# Designing a minibinder against S-adenosylmethionine decarboxylase proenzyme

The target is the S-adenosylmethionine decarboxylase proenzyme of Acidaminococcaceae, or possibly one domain of it. The site comprises a β-strand, a neighboring helix and adjoining loops.

Target sequence: MLKTGLLVAADLYGCAEDALAQSALKSVLEEFAKAAHMYMQSIRTEQEDESNYGIYSICKAGHIILHVNYEKGFVSIDGFSCSEEADPEKLVRELCRFLSPDKMKLTYVDRGDFGKKADMKPRHRNKSRKITQMRNMTKRFGKLLIKPKSL

Starting binder: DERVVTDVEDIPEGSTSADVRVTLESDSGTETTDLIAPARRNADGLLQVRVEFTVPADTRKITQEFEFR

Modelled complex:
């Protein structure tokens, strides 16, 4: 099996009220993204309605997206990267720690793991010429651990 | 097969455990396991839970649901 990226998704319930403030969450996101080597390139905050805002960040070979509902204390987090240097697991873990939820759901998805070596090339629609094959990527889940800083 | 360890730190004060549901999705189907992870203080004085499980090689998606008690 081949892997071309890791998506880490978190759904957080009953988050600490003071952690939901837009400026506070945006500030820690910038700090945690840097520490996780996400290589944030831009960040945008959008108020979606009276109770909801989103934070959208484009990263080198990835992205970070949060949706916050103040009224429900609910946050969804998407951390994605195709870079082996980036650590979307660490990013999401630090955000979860900051938000301090009562209940959470973590989902890890390997991207491209259905592909085989033969599947990892552009399909040539004209059969008059040969096509160079892509290299295999062999790692499945990489490190799927959310670890404490110290035990 | 791979071994996955998930440590969740700084869980709500007063918690004694987490109810955990682990779902693994693969070509062969979906497997769900329910367990209870005890809360313990770590070296930094924070409450934490630890979940450890084995992931079959054909797994495409891992879902872990935590409810702190």
């Amino acid at each position: 099996m081949l892997k071309t990226g890791l998506l880490v998704a978190a759904d957080l319930y009953g988050c600490a009220e003071d952690a939901l403030a837009q400026s506070a969450l945006k500030s820690v996101l910038e700090e945690f993204a840097k520490a996780a080597h996400m290589y944030m390139q831009s960040i945008r905050t959008e108020q979606e309605d009276e109770s909801n805002y989103g934070i959208y960040s484009i990263c080198k070979a990835g992205h970070i997206i949060l949706h916050v509902n103040y009224e429900k204390g609910f946050v969804s987090i998407d951390g994605f990267s195709c870079s082996e240097e980036a650590d979307p697991e660490k990013l999401v873990r630090e955000l979860c720690r900051f938000l301090s939820p009562d209940k959470m759901k973590l989902t890890y998805v390997d991207r491209g793991d259905f592909g085989k070596k033969a599947d990892m090339k552009p399909r040539h629609r004209n059969k008059s010429r040969k096509i160079t094959q892509m290299r295999n990527m062999t790692k499945r889940f990489g490190k799927l651990l959310i670890k404490p800083k110290s035990l | 097969d791979e071994r996955v360890v998930t440590d969740v730190e700084d869980i709500p004060e007063g918690s004694t455990s987490a109810d955990v549901r682990v779902t693994l999705e693969s070509d062969s189907g979906t497997e769900t396991t329910d367990l209870i992870a005890p809360a313990r203080r770590n070296a930094d004085g924070l409450l934490q839970v630890r979940v450890e499980f084995t992931v079959p090689a054909d797994t495409r998606k891992i879902t872990q649901e935590f409810e702190f008690r």

All structures and binding outcomes here are computed, and none has been measured.

Initially, binder strand 6 pairs with the target strand: Ile62, Gln64, Phe66 and Phe68 form backbone hydrogen bonds with target Tyr108, Leu106, Met104 and Asp102, respectively. Binder strand 1 meets the helix at target Arg97. Each step mutates the running best binder, and its mutations are carried forward only if the variant ranks higher.

## The paired strands and their surroundings

Step 1 makes Gln48Ser in strand 5 and Ala57Glu in a loop, where neither original residue has a steady target contact. The pair is predicted to be tolerated, with no real change in rank, and is not kept. The new side chains also lack steady contacts, which probably explains the indifference.

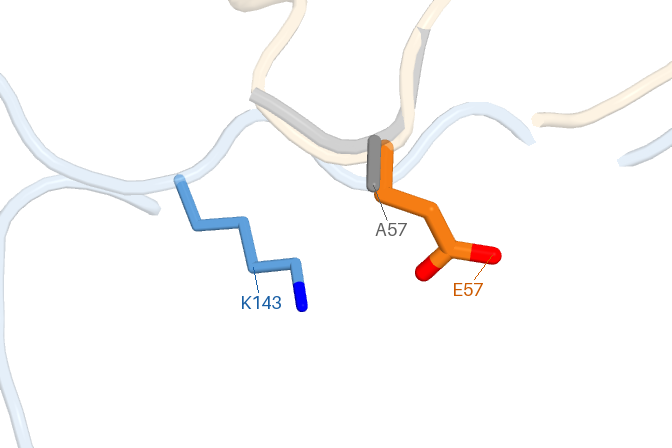
Ala57Glu near target Lys143, with the old binder laid onto the new pose; close-ups show old side chains in gray, new ones in orange and target residues in blue. Dashes in these pictures mark polar contacts in a single prediction; the discussion ignores those that don't recur across predictions.

Step 2 combines Glu2Phe, Arg60Glu, Lys61Glu and Glu65Asp. Glu2 has no steady contact, Arg60 grazes the region around target Asp110, and Lys61 and Glu65 rest on target Thr107 and Lys105. The variant ranks lower and cannot be placed reliably on the target. Two new acids near target Asp110 may be repelled, but no mutation is tested alone.

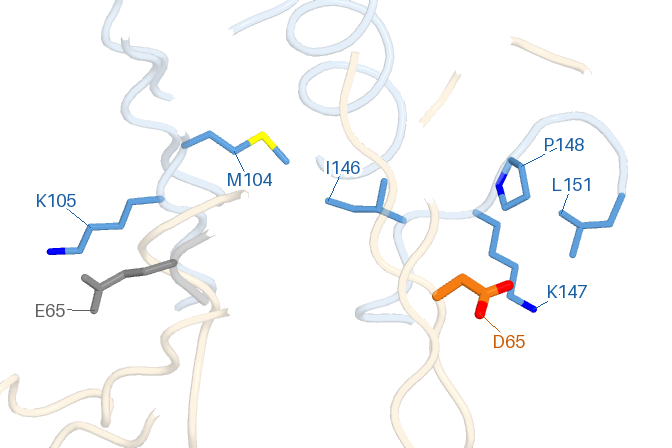
Glu65Asp, with the variant laid onto the earlier pose, near target Met104, Lys105 and Lys147.

Step 3 introduces Asp7Trp, Leu46Met, Ala57Arg and Gln64Val. Asp7 brushes target Arg93 and Leu151, Leu46 brushes target Arg97, Ala57 has no steady partner, and Gln64 pairs with target Leu106. The set is predicted to stabilize the complex and becomes the running best. In a shifted pose, Trp7 packs against target Tyr108 and hydrogen-bonds to it, while Val64 preserves the backbone pairing. Met46 and Arg57 make no lasting contact, so the large indole is a plausible, though unproven, source of the gain.

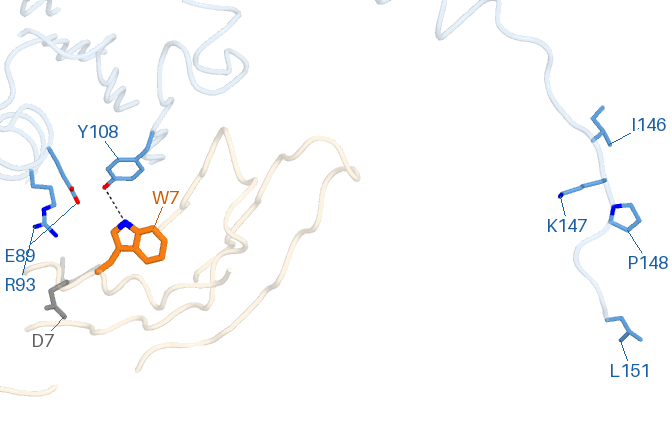
Asp7Trp among target residues including Glu89, Arg93 and Tyr108.

Step 4 makes Phe66Leu and Phe68Asp. Both phenylalanines pair with the target backbone, and Phe66 also lies against target Met104. The calculation disfavors the variant and finds no dependable pose. An aromatic ring may cover the methionine better than leucine does, although the two mutations cannot be separated here.

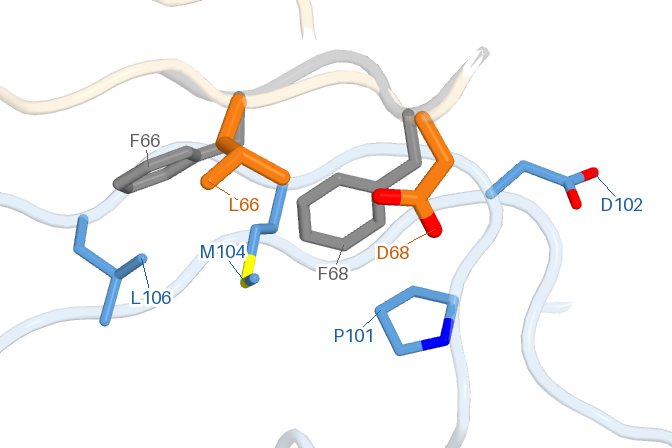
Phe66Leu and Phe68Asp beside target Pro101, Asp102, Met104 and Leu106.

Step 5 pairs Asp10Gln with Glu67Trp. Asp10 forms a salt bridge with target Arg97, and Glu67 leans on target Lys103. The rank is essentially unchanged, so the running best stands. Each new residue touches the same partner, without the salt bridge, suggesting that neither acid is indispensable.

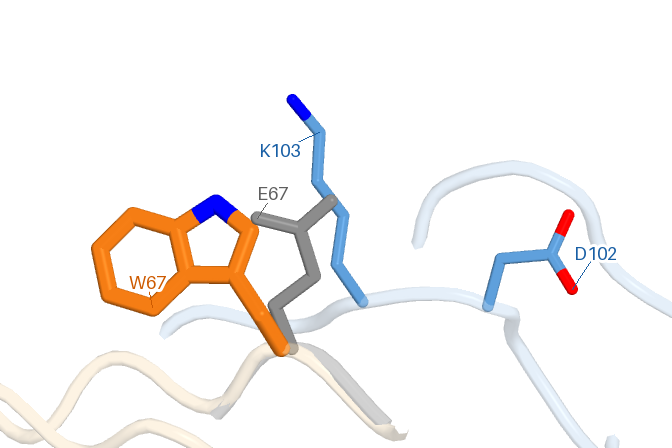
Glu67Trp beside target Asp102 and Lys103.

In step 6, Gln48Glu changes a residue with no steady contact, and Lys61Ile changes one lying across target Thr107 and Val109. The pair is predicted to be advantageous and is kept. Ile61 touches target Val109, binder Val64 now packs against target Leu106, and Glu48 has no steady partner. A β-branched, nonpolar residue may suit this strand position facing a valine.

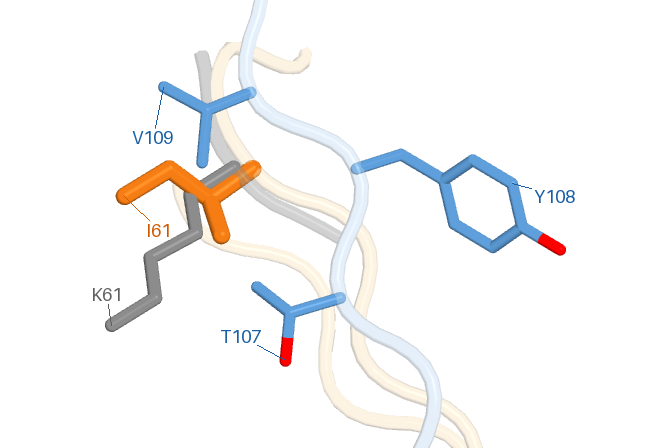
Lys61Ile with target Thr107, Tyr108 and Val109.

## The nonpolar surface from target Met104 to Val109

Step 7 applies the reversions Trp7Asp and Met46Leu. Trp7 packs and hydrogen-bonds with target Tyr108, whereas Met46 has no regular partner. The reversions are predicted to weaken binding. Both restored residues only skim the helix, and binder Glu9 loses its contacts with target Arg93 and Met104. Of the two replaced residues, the tryptophan seems the likelier contributor.

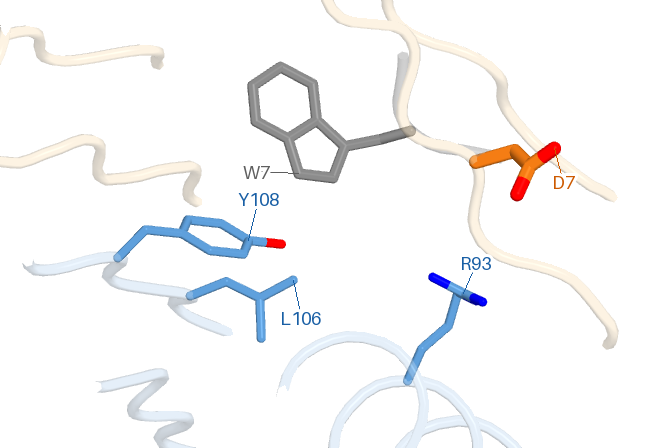
Trp7Asp with target Arg93, Leu106 and Tyr108.

Step 8 combines Glu9Gly, Ile62Trp, Val64Asn and Phe68Arg. Glu9 forms a salt bridge with target Arg93 and touches target Met104; Ile62 and Val64 pack against target Tyr108 and Leu106; Phe68 pairs with target Asp102. This combination ranks lower. The pose moves but the backbone pairing survives, with Trp62 reaching target Asp110 and Arg68 forming a salt bridge with target Asp102. Lost side-chain contacts at binder positions 9 and 64 may outweigh these additions.

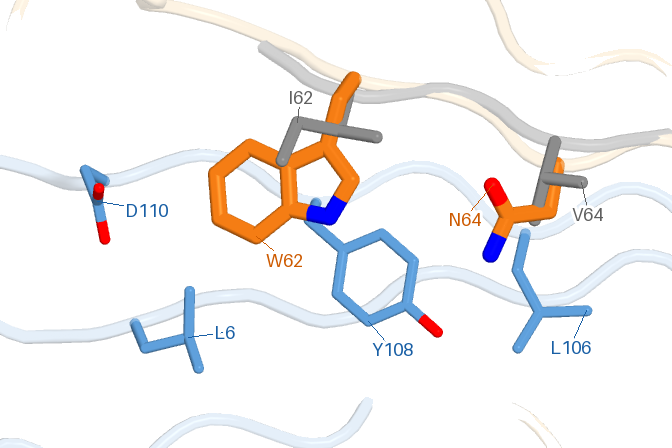
Ile62Trp and Val64Asn with target Leu6, Leu106, Tyr108 and Asp110.

Step 9 makes Ile61Thr and Phe66Tyr, at residues resting on target Val109 and Met104. Together they are predicted to destabilize the complex. Tyr66 keeps the old contacts, but Thr61 hardly reaches the target, and binder Trp7 loses its hydrogen bond. Added hydroxyl groups may be a poor match for these nonpolar partners.

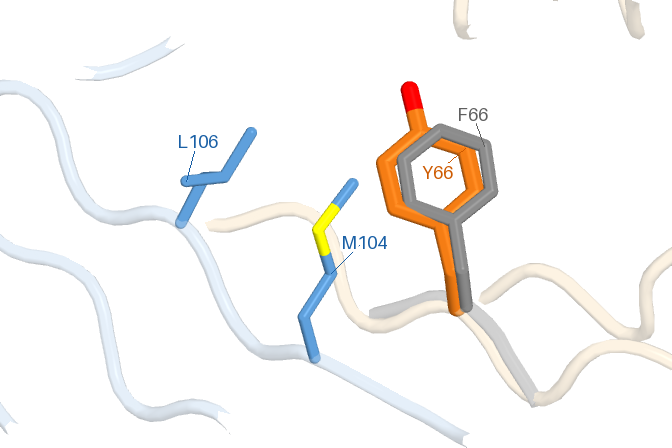
Phe66Tyr beside target Met104 and Leu106.

Step 10 introduces Met46Trp and Val64Tyr. Met46 lacks a steady contact, and Val64 sits against target Leu106. The result is disfavored by the calculation. Trp46 reaches target Arg97 and Tyr64 extends to target Tyr108, which loses its hydrogen bond with binder Trp7. The larger rings may disturb an existing fit even as they add contacts.

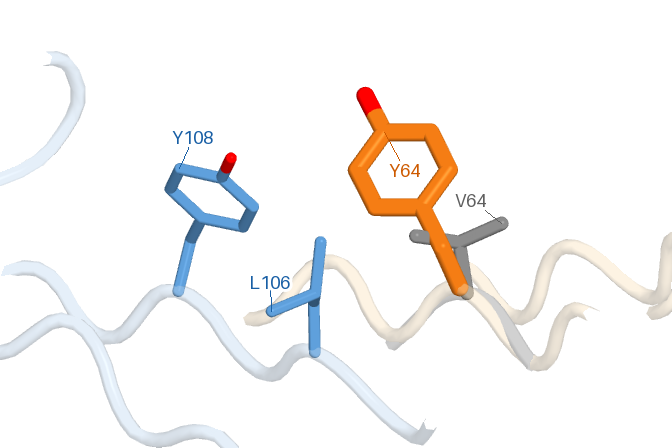
Val64Tyr beside target Leu106 and Tyr108.

## The target helix and the loop that follows it

Step 11 makes Glu9Asn and Glu67Asp. Glu9 spans target Arg93 and Met104, while Glu67 touches target Lys103. Shortening both is predicted to be damaging. The pose shifts, and Asp67 keeps its partner while Asn9 merely grazes target Arg97. Binder position 9 may need a longer reach.

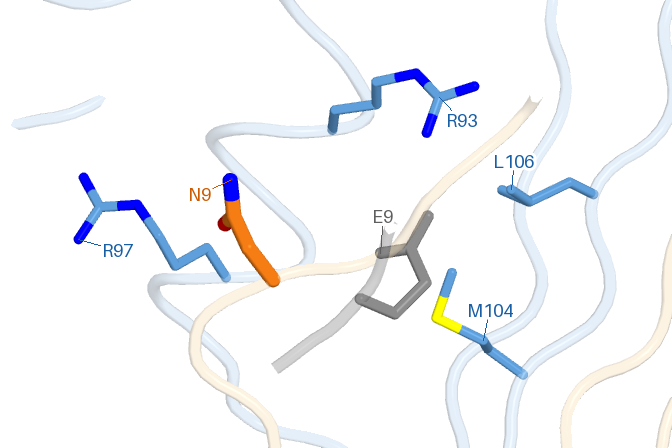
Glu9Asn with target Arg93, Arg97, Met104 and Leu106.

Step 12 changes the same glutamate, between target Arg93 and Met104, through Glu9Gln, and adds Leu47Asn at a position without steady contacts. The variant ranks higher and becomes the running best. Gln9 hydrogen-bonds to the backbone of target Cys96 and packs against that residue and target Met104. Binder Trp7 trades its hydrogen bond for packing against target Glu89, Val92 and Cys96. Since Asn47 finds no partner, the likely cause is the glutamine amide, which matches glutamate in length but can donate a hydrogen bond.

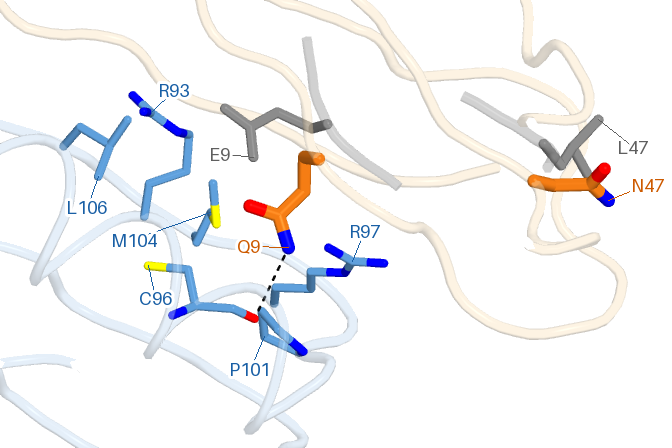
Glu9Gln and Leu47Asn with target residues including Arg93, Cys96 and Met104.

Step 13 combines Thr6Ile and Gln9Glu. Thr6 lightly touches target Glu89 and Arg93, and Gln9 holds target Cys96 and Met104. Binding is predicted to weaken. Ile6 meets target Tyr108 in an altered pose, while Glu9 only brushes target Arg97 and binder Trp7 loses its new helix contacts. This fits a role for the amide, though Ile6 could also move the binder.

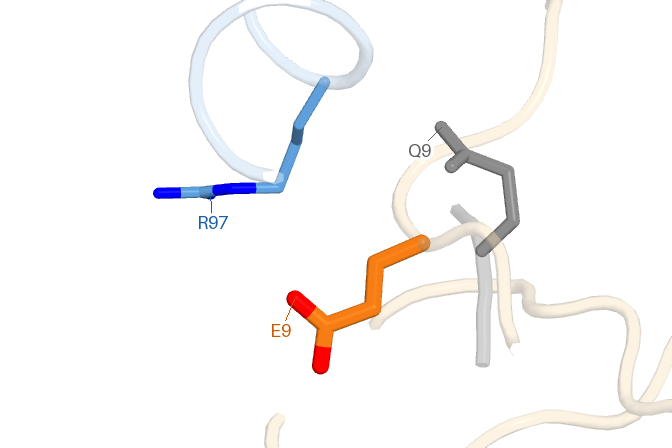
Gln9Glu near target Arg97, with the old binder laid onto the new pose.

Step 14 makes Ile62Gln and Phe68Asp. Besides pairing with the target backbone, Ile62 packs against target Tyr108, and Phe68 covers target Pro101, Asp102 and Lys103. The calculation favors the pair, and both are kept. Backbone pairing persists, but Gln62 gives up the packing and Asp68 lies near the like charge of target Asp102, so the local contacts do not explain the gain.

Changes elsewhere may compensate: binder Arg3, Thr6 and Pro12 gain contacts with target Glu89, Arg93 and Asp102, respectively, although Trp7 loses those it acquired in step 12. The acceptance of Asp68 also points to Phe66Leu as the likelier problem in step 4, albeit in a different background.

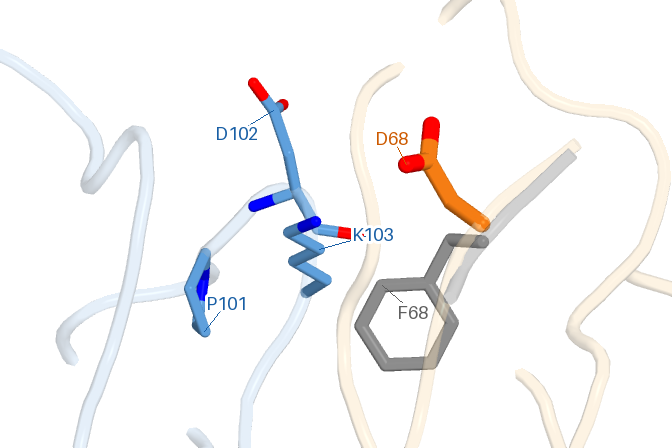
Phe68Asp beside target Pro101, Asp102 and Lys103.

Step 15 applies Gln9Glu and Gln62Ile, at residues bonded to the backbones of target Cys96 and Tyr108. The variant ranks far lower. Ile62 regains its packing, and Glu9 still touches target Cys96 and Met104 but lacks the hydrogen bond. The salt bridge from binder Arg60 to target Asp110 also disappears. A carboxylate in the amide's largely nonpolar niche is probably costly, though both reversions may contribute.

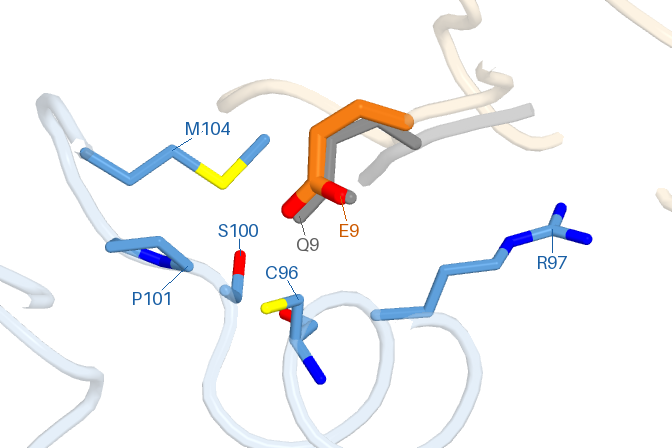
Gln9Glu with target Cys96, Arg97, Ser100, Pro101 and Met104.

Step 16 combines Arg3Met, Val5Leu, Gln9Ile and Pro12Ala. Arg3 forms a salt bridge with target Glu89, Val5 skims target Arg93, Gln9 bonds to target Cys96, and Pro12 rests on target Asp102. The set is predicted to be severely damaging. Met3 and Ala12 lose contact, Leu5 stays marginal, and Ile9 retains the packing without the hydrogen bond. Nonpolar bulk apparently cannot replace the lost polar interactions, but the blame cannot be assigned to one mutation.

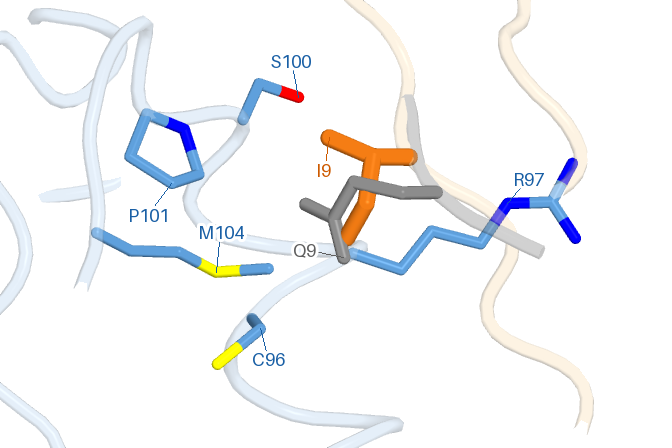
Gln9Ile with target Cys96, Arg97, Ser100, Pro101 and Met104.

## The whole interface

The best design overall comes from step 14 and ranks far above the start. It carries Asp7Trp, Glu9Gln, Leu46Met, Leu47Asn, Gln48Glu, Ala57Arg, Lys61Ile, Ile62Gln, Gln64Val and Phe68Asp, and its interface is predicted with confidence.

Final binder: DERVVTWVQDIPEGSTSADVRVTLESDSGTETTDLIAPARRNADGMNEVRVEFTVPRDTRIQTVEFEDR

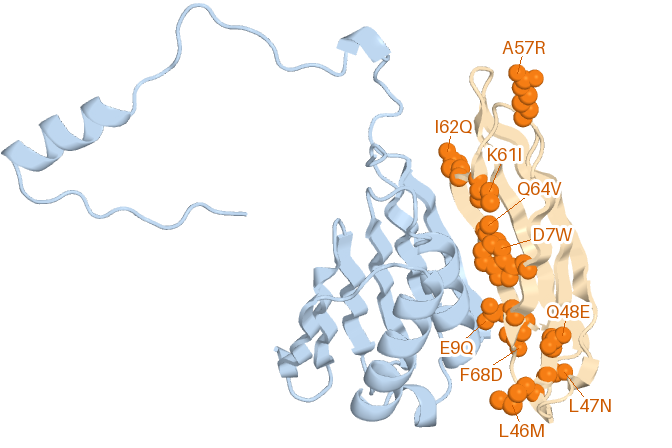
The final complex, with the target in pale blue, the binder in pale orange and side chains that differ from the start as orange spheres.

The predictions favor a binder that pairs its backbone at positions 62, 64, 66 and 68 with the target strand from Tyr108 to Asp102. Along this binder strand they favor isoleucine at 61, compact valine at 64, and phenylalanine at 66 against target Met104. Positions 62 and 68 can be polar, at least in combination.

On binder strand 1, the favored residues are a large aromatic at 7, finally lying against target Arg93, Met104 and Leu106, and glutamine at 9, whose neutral amide reaches the backbone of target Cys96. Complementary charges line the rim: binder Arg3 meets target Glu89, binder Asp10 and Glu48 meet target Arg97, and binder Arg60 meets target Asp110 and Asp113.

The calculation disfavors variants with an acidic, shorter or purely nonpolar residue in place of Gln9, acids at 60 and 61, asparagine or tyrosine at 64, or leucine or tyrosine at 66. Because every step changes several residues, these preferences remain inferences, with the most consistent support behind glutamine at binder position 9.